Q: The target is a YdcF family protein from Paracoccaceae: MPLRATEDAAPGEEGTTALPVALILGAAVWPGGVASPALERRVRHAIDLWQAGAVGRLICCGGVGNHPPAEAQVMRGMLIEAGVPGEVIGVEVRSKDTISNIGNALAQYPELWDGPVLVVTDSFHAYRARRIAVWFGLDAQSANAPDDDIPPGLMLRARLREAGAMVKTTIWMALHH

The starting minibinder is: MSARERFFADDDDDDDKFERAYYETKKNAGGISDEAIELYFMILSLFDVFDFFLDFLDFLSEL

Modelled complex:
């Protein structure tokens, strides 16, 4: 049965398609609790999705990396500052990688099983992130942050690193099926 | 650390350090062109490919 846009559906029971949950993947926090450019891109895209009415809930993922605070806590602060109500924001603050971002979010927010998920991340990471989410059993699509501001040298490295990570992820899944 | 553990280790620390080095170099460039900085960091990225290949060969040797 085809999904309808929410603004075409009557409020209530019939004909209503649940809005996706945005699952925002972690990115580095820099010294002083400053969002890295990757973290800013991902959160800004999530804000755009919220303002467009494209998502009904946002779950921020990411623990403490090189610098406190936890990535998800920085994301939550950015969402609140942009006007996102605190009651629609979840945080997962224990994860250190993409697999644990998603696995820990599922354990903490079981509503992720109930409907579609938009995995919010950078364009170069999106394929692998979606593959991991689908491997967990989620109804997942990627929502890619715009990449036009990424310097070419950083983009090349990101693409090469993701190609290697995809090999690692594929082998890991085959060994742990 | 075994070759299996090393191959599957997630090293987000290296990605962050690389990006920070890029922006610090841009800030402190002192007349170095944007094209030269991009080329330098592209060359550095190729060493990451070599390191991945070595870790993969080590992993294969333990299968």
């Amino acid at each position: 049965m085809p999904l309808r846009a929410t603004e075409d559906a009557a409020p209530g029971e019939e004909g209503t398609t649940a809005l996706p949950v945005a699952l925002i993947l972690g990115a580095a926090v820099w010294p002083g609790g400053v969002a890295s450019p990757a973290l800013e891109r991902r959160v800004r895209h999530a804000i755009d999705l919220w303002q467009a009415g494209a998502v009904g809930r946002l779950i921020c993922c990411g623990g403490v990396g090189n610098h406190p605070p936890a990535e998800a806590q920085v994301m939550r602060g950015m969402l609140i500052e942009a006007g996102v109500p605190g009651e629609v924001i979840g945080v997962e603050v224990r994860s250190k990688d993409t697999i644990s971002n998603i696995g820990n979010a599922l354990a903490q927010y079981p509503e992720l099983w109930d409907g579609p998920v938009l995995v919010v991340t950078d364009s170069f990471h999106a394929y692998r992130a979606r593959r991991i989410a689908v491997w967990f059993g989620l109804d997942a699509q990627s929502a890619n942050a715009p990449d036009d501001d990424i310097p070419p040298g950083l983009m090349l490295r990101a693409r090469l690193r993701e190609a290697g990570a995809m090999v690692k992820t594929t082998i890991w899944m085959a060994l742990h099926h | 650390m075994s070759a299996r553990e090393r191959f599957f280790a997630d090293d987000d620390d290296d990605d962050d350090k690389f990006e920070r080095a890029y922006y610090e170099t841009k800030k402190n460039a002192g007349g170095i062109s944007d094209e030269a900085i991009e080329l330098y960091f592209m060359i550095l990225s190729l060493f990451d490919v070599f390191d991945f290949f070595l870790d993969f060969l080590d992993f294969l040797s333990e299968l």

A: All structures and changes in binding here are computed, not measured.

Q: How does the binder fare with M42→V and F52→L?

A: The calculation disfavors this mutant. Both mutations shrink side chains in helix 3. V42 keeps target L156 but loses P152 and G153, while L52 trades target G164, V167 and K168 for R161. Lost surface coverage probably explains the result.

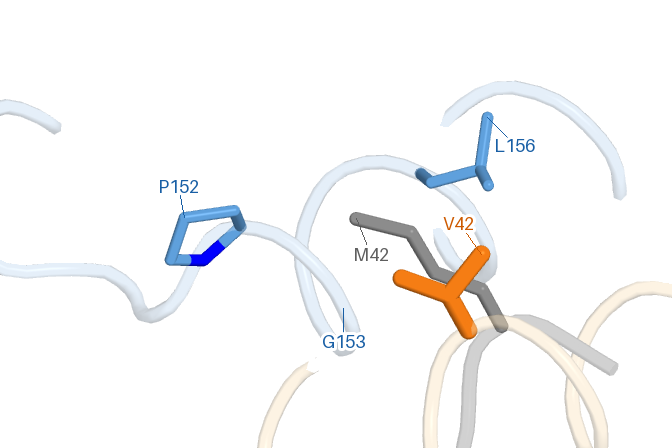
M42→V beside target P152, G153 and L156, with the old side chain gray, the new orange and target residues blue. The close-ups each come from a single predicted structure, whose polar contacts are dashed; only those that persist from model to model count as bonds in the text.

Q: What about E38→D and M42→Q, also in helix 3?

A: The pair is favored and becomes the running best. The shorter D38 keeps its hydrogen bond to the target's G153 backbone and nestles against that glycine, while Q42 still meets P152 and L156. Polar side chains may suit this exposed backbone.

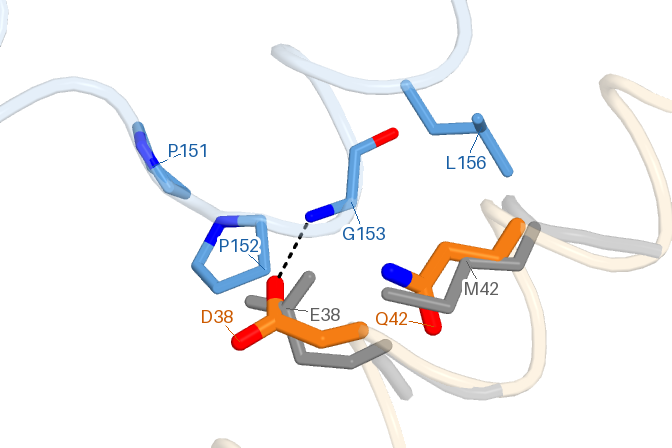
E38→D and M42→Q near target P152, G153 and L156.

Q: And F8→Y, D12→L, F18→K and F41→L?

A: These are strongly disfavored, and no reliable pose emerges. Binder F8, in helix 1, had covered target I171, W172 and L175, and F18 had covered L154. Adding polarity at these greasy contacts may hurt, but the causes cannot be separated.

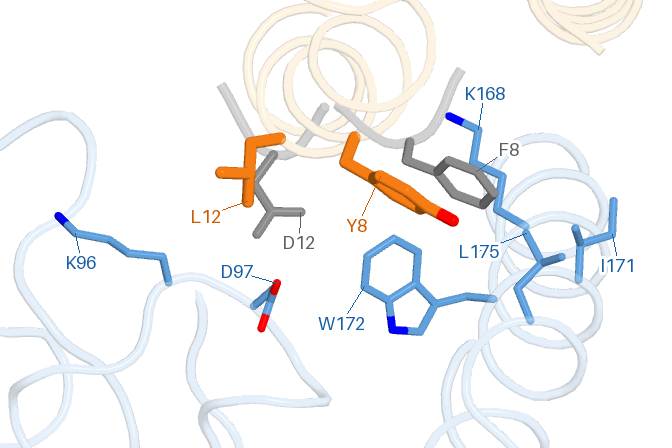
F8→Y and D12→L, overlaid on the earlier pose, near target K96, D97, I171 and W172.

Q: What do D12→K and K17→N do in helix 2?

A: The calculation favors them, so both are carried forward. Binder D12 only grazed target K96 and D97, whereas K12 touches A27 and forms a salt bridge with E71. N17 gains a hydrogen bond to target N66. Farther away, binder Q42 now hydrogen-bonds to the target's P152 backbone.

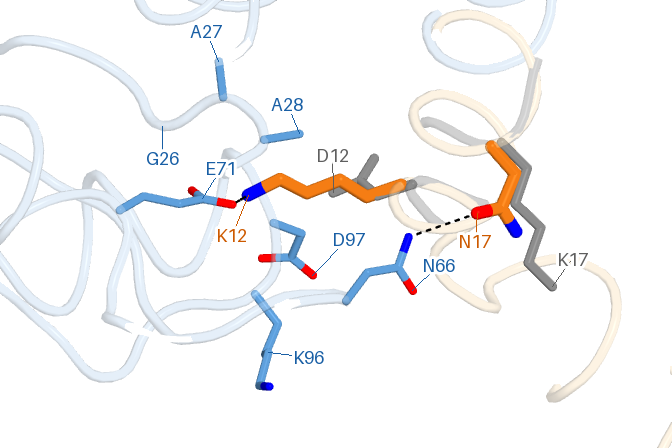
D12→K and K17→N near target A27, N66 and E71.

Q: Next, D13→E with L46→I?

A: The calculation sees essentially no change, and the running best stays. E13 still bonds to target N66 through its own backbone, though the bond to N66's backbone goes. Binder position 46 only skims target L160 either way.

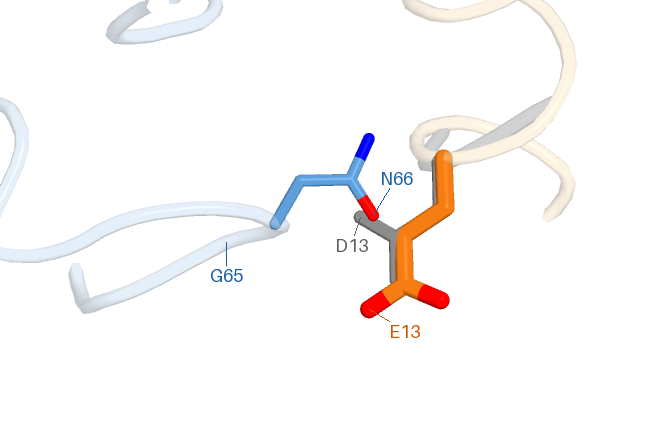
D13→E beside target G65 and N66.

Q: How about D13→I with S45→Q?

A: This mutant is heavily disfavored. I13 touches target N66 without hydrogen bonding. In helix 3, the longer Q45 adds target L160 to its R157 contact, but binder D38 loses its bond to G153. Those missing bonds may outweigh the added contact.

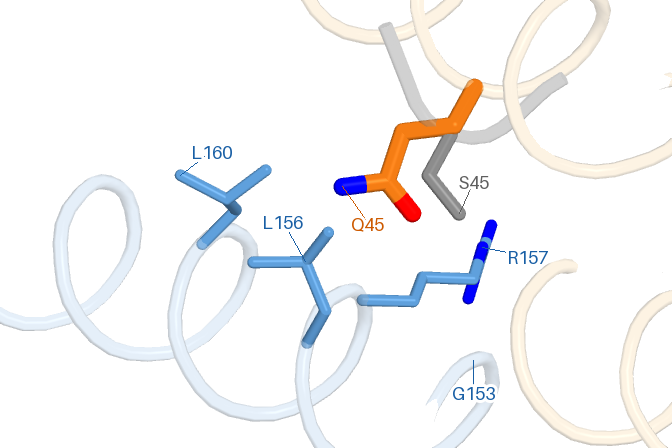
S45→Q near target R157 and L160.

Q: What happens with D11→P and F52→R?

A: They are disfavored by the calculation. Proline removes helix 2's salt bridges from D11 to target R161 and K168. R52 gives up the ring's contact with target G164, V167 and K168 and puts positive charge near R161, a likely repulsion.

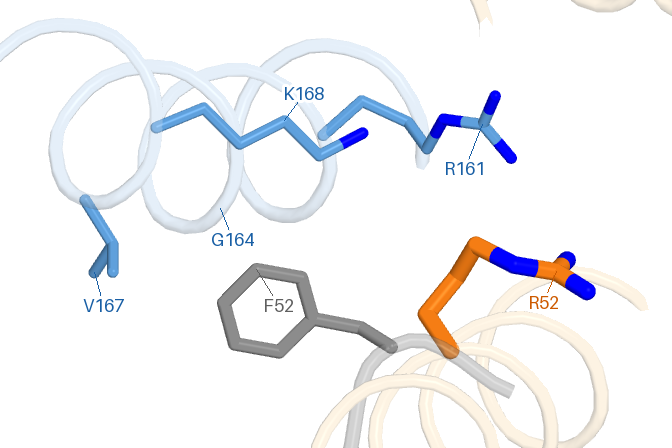
F52→R near target R161, G164, V167 and K168.

Q: And F18→Y, E19→A, Y22→M and Y23→R, along helix 2?

A: The calculation strongly disfavors the set and cannot place it confidently. All the original side chains lay against target L154, with E19 and Y23 also meeting W30. Together the mutations probably dismantle that cluster.

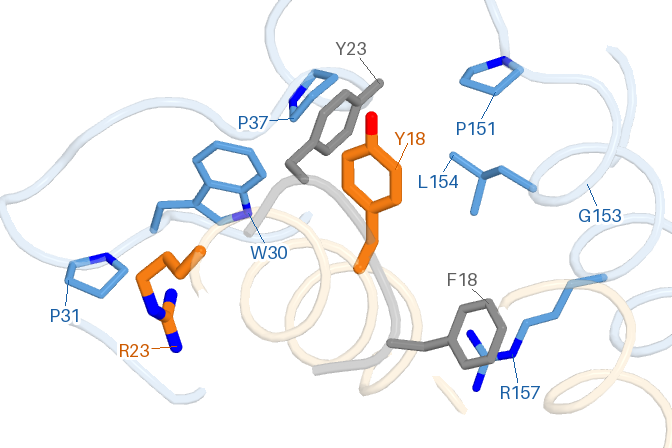
F18→Y and Y23→R near target W30, P37, L154 and R157.

Q: What of F18→Y with R4→I, L46→I and F56→V?

A: This combination is disfavored. Y18 preserves the contacts with target L154 and R157. The other positions lose faint contacts with the target's L175, H176, L160 and I171, and binder Q42 loses its bond to P152. No single cause stands out.

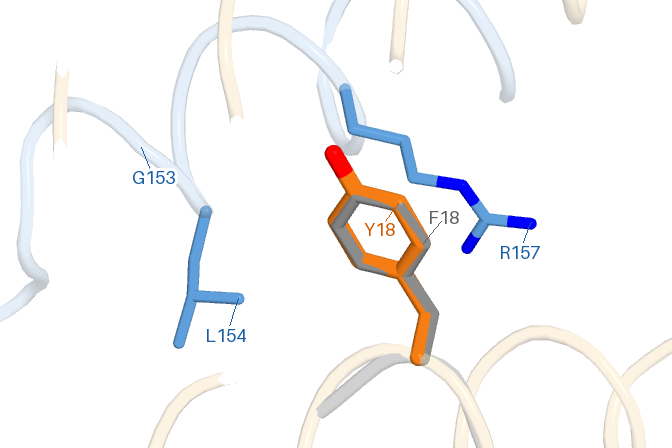
F18→Y beside target L154 and R157.

Q: How do F8→Y, D15→Y, F18→W and D38→Q fare?

A: They are sharply disfavored, and the pose shifts. Y8 keeps only target K168, leaving the hydrophobic patch. Y15 finds new partners, including target F124 and E162, but surrenders salt bridges to R157 and R161. W18 retains its contacts, while Q38 loses the bond to target G153.

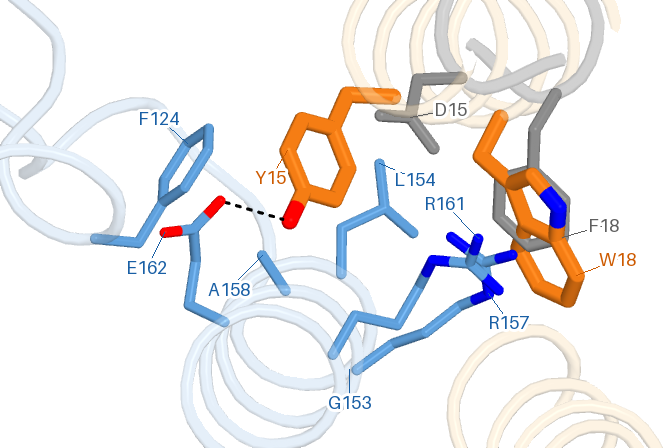
D15→Y and F18→W near target F124, L154, R157, R161 and E162.

Q: What about D38→T and Q42→Y?

A: The calculation disfavors these by a wide margin. T38 hardly reaches target G153, and Y42 touches only L156. Helix 3 loses its hydrogen bonds to the target's P152 and G153 backbone, suggesting that this polar anchor matters.

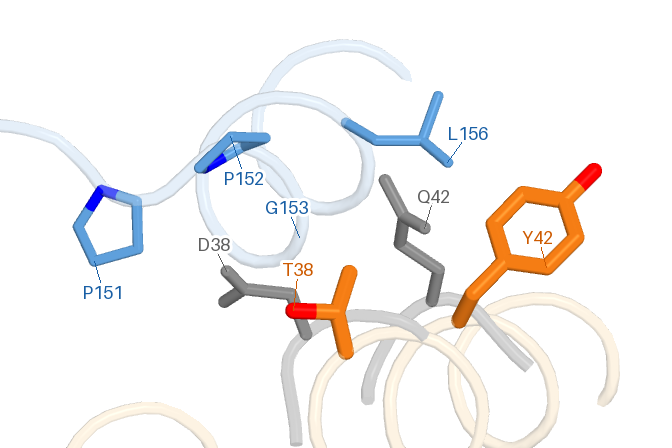
D38→T and Q42→Y near target P152, G153 and L156.

Q: And D10→S, D13→E, D48→S and D55→R?

A: This mutant is favored and becomes the running best. S10, in a loop, removes an acid near target D97, and E13 keeps hold of N66. S48 gives up a salt bridge to target R157, but binder D14 now pairs with R157 and R161, and binder A9's backbone bonds to K168. These gains may offset R55's position near the target's positive R161 and K168.

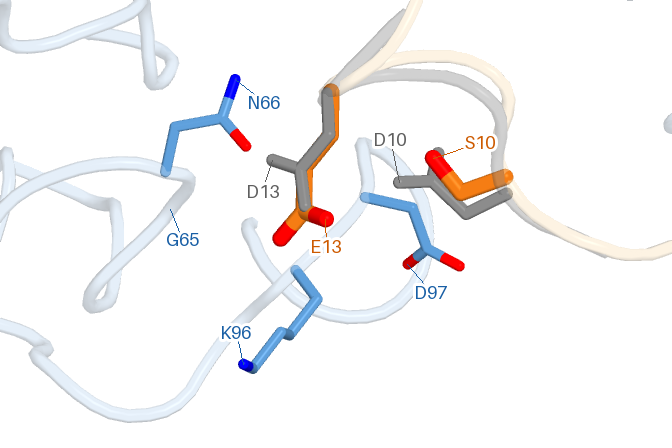
D13→E and D10→S near target N66, K96 and D97.

Q: What comes of Q42→L and F56→G in helix 3?

A: Both together are strongly disfavored. Leucine keeps target L156 but cannot hydrogen-bond to P152, and binder D38 loses its grip too. G56 abandons target V167, and glycine may also loosen the helix.

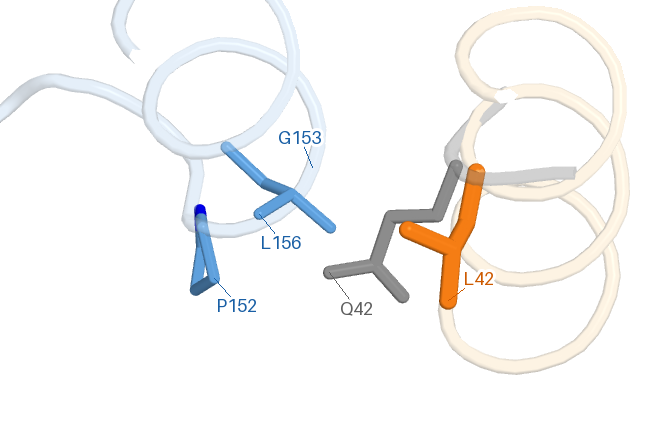
Q42→L near target P152, G153 and L156.

Q: How about D15→S with Q42→R?

A: The calculation disfavors them. S15 replaces salt bridges to target R157 and R161 with hydrogen bonds, and binder D14's bridges vanish too. R42 touches target P152 and L156 without the backbone bond. The arginine-rich surface seems to prefer acids here.

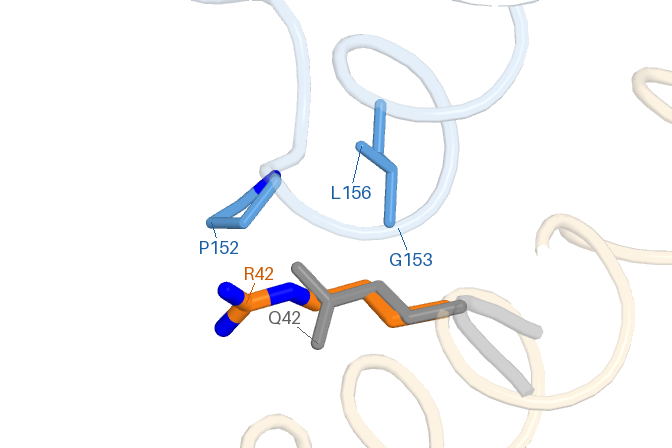
Q42→R near target P152, G153 and L156.

Q: Next, R20→Y, A29→S, Q42→M and R55→Y?

A: The set is disfavored. In helix 2, Y20 gains target P31 but drops a hydrogen bond to H67. M42 regains target G153 but loses the P152 bond. S29 and Y55 make no lasting contact, and binder D14's salt bridges disappear, which may outweigh relieving R55's repulsion.

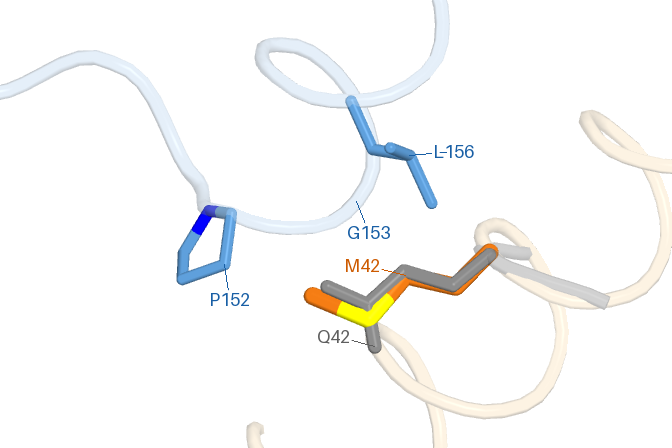
Q42→M near target P152, G153 and L156.

Q: What about F7→A, Y22→P, D38→Y and F59→L?

A: These are heavily disfavored, leaving no trustworthy pose. They remove rings that covered target I171, P151 and L154, replace the acid bonded to G153, and put a helix-breaking proline into helix 2. Any of these could contribute.

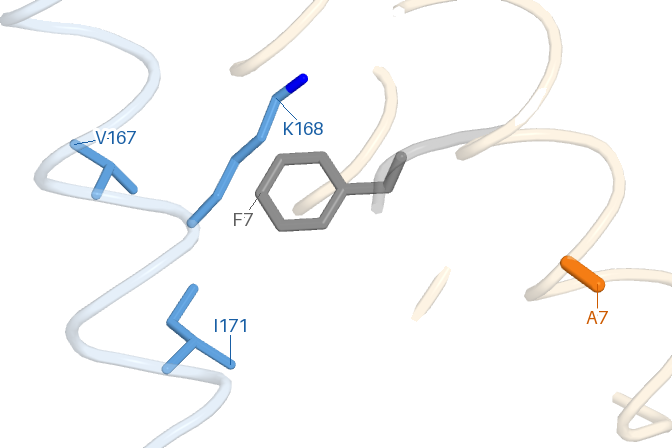
F7→A, overlaid on the earlier pose, near target V167, K168 and I171.

Q: And D16→P with E19→S?

A: The calculation strongly disfavors this pair, and the binder shifts. P16 still touches target A28 but loses aspartate's hydrogen bonds to W30 and N66. The short S19 scarcely reaches target W30 and L154. Helix 2 probably loses an anchor.

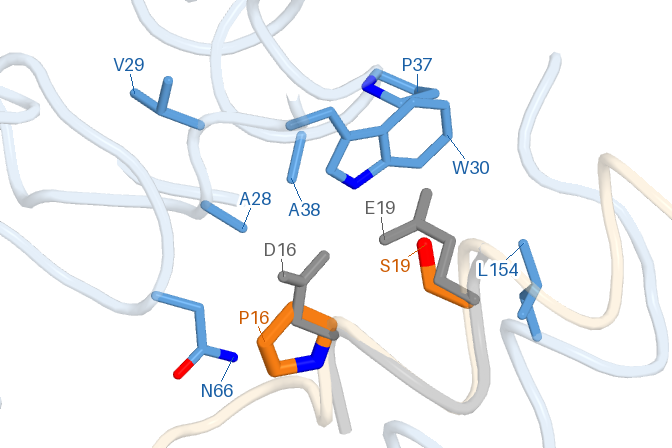
D16→P and E19→S near target A28, W30, N66 and L154.

Q: What do R4→Y and S10→Q do?

A: They are disfavored. In helix 1, Y4 only brushes target L175 and H176, as arginine did. Q10 reaches target D97, but binder F8 loses L175, and the bonds from binder A9 and Q42 disappear. The local contacts do not explain these losses.

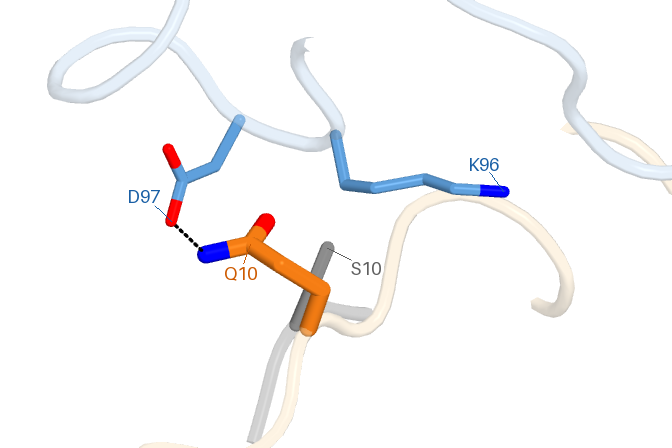
S10→Q near target K96 and D97.

Q: How do R4→K, F8→L, E13→G and L46→F fare?

A: This mutant is disfavored by the calculation. The smaller L8 no longer reaches target W172 or L175, and G13 keeps only its backbone bond to N66. K4 stays peripheral. F46 gains contact with target L156 and L160, apparently too little to compensate, and binder D14's salt bridges are lost.

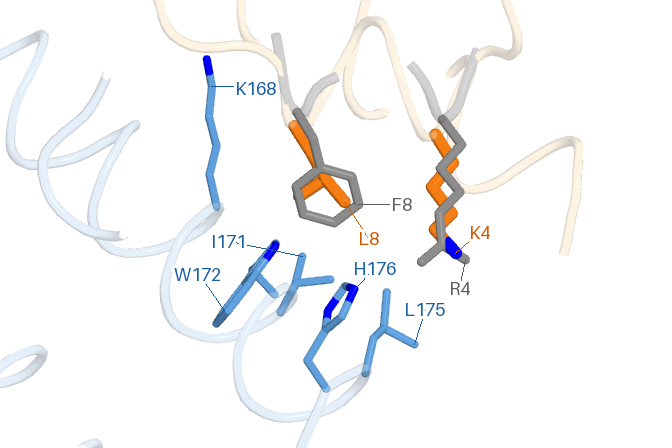
F8→L and R4→K near target I171, W172 and L175.

Q: Which design is best overall?

A: The calculation strongly favors this one over the start, with a confidently predicted interface. It carries D10→S, D12→K, D13→E, K17→N, E38→D, M42→Q, D48→S and D55→R: MSARERFFASDKEDDDNFERAYYETKKNAGGISDEAIDLYFQILSLFSVFDFFLRFLDFLSEL

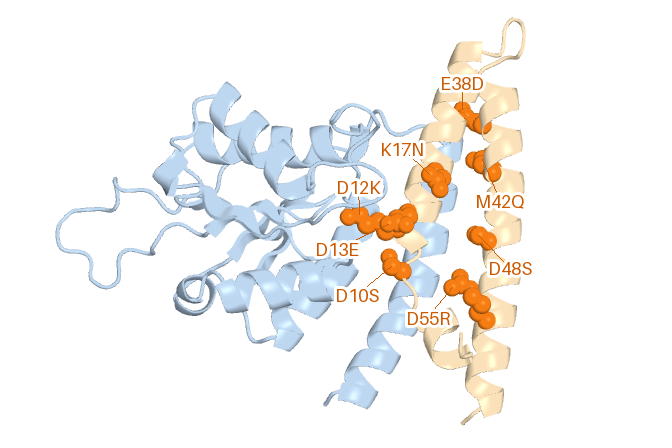
The final complex, with the target pale blue, the binder pale orange and side chains changed from the start as orange spheres.

Q: What does this target want from a binder?

A: The predictions favor aromatic cover in two areas: binder F7, F8, F52, F56 and F59 along the target helix spanning G164 to L175, and binder F18, Y22 and Y23 around target L154. Acids at binder positions 11, 14 and 15 suit target R157, R161 and K168, while binder K12 suits E71. Binder D16, N17 and R20 supply hydrogen bonds around target W30, N66 and H67, with E19 lying against W30. Binder D38 and Q42 bond to the target backbone at G153 and P152.

Mutants that shrink those rings or make F8 polar, put proline in helix 2, remove the acid at 11 or 15, or replace D38 or Q42 are disfavored. Because every mutation came with others, these patterns are firmer than the case for any single residue.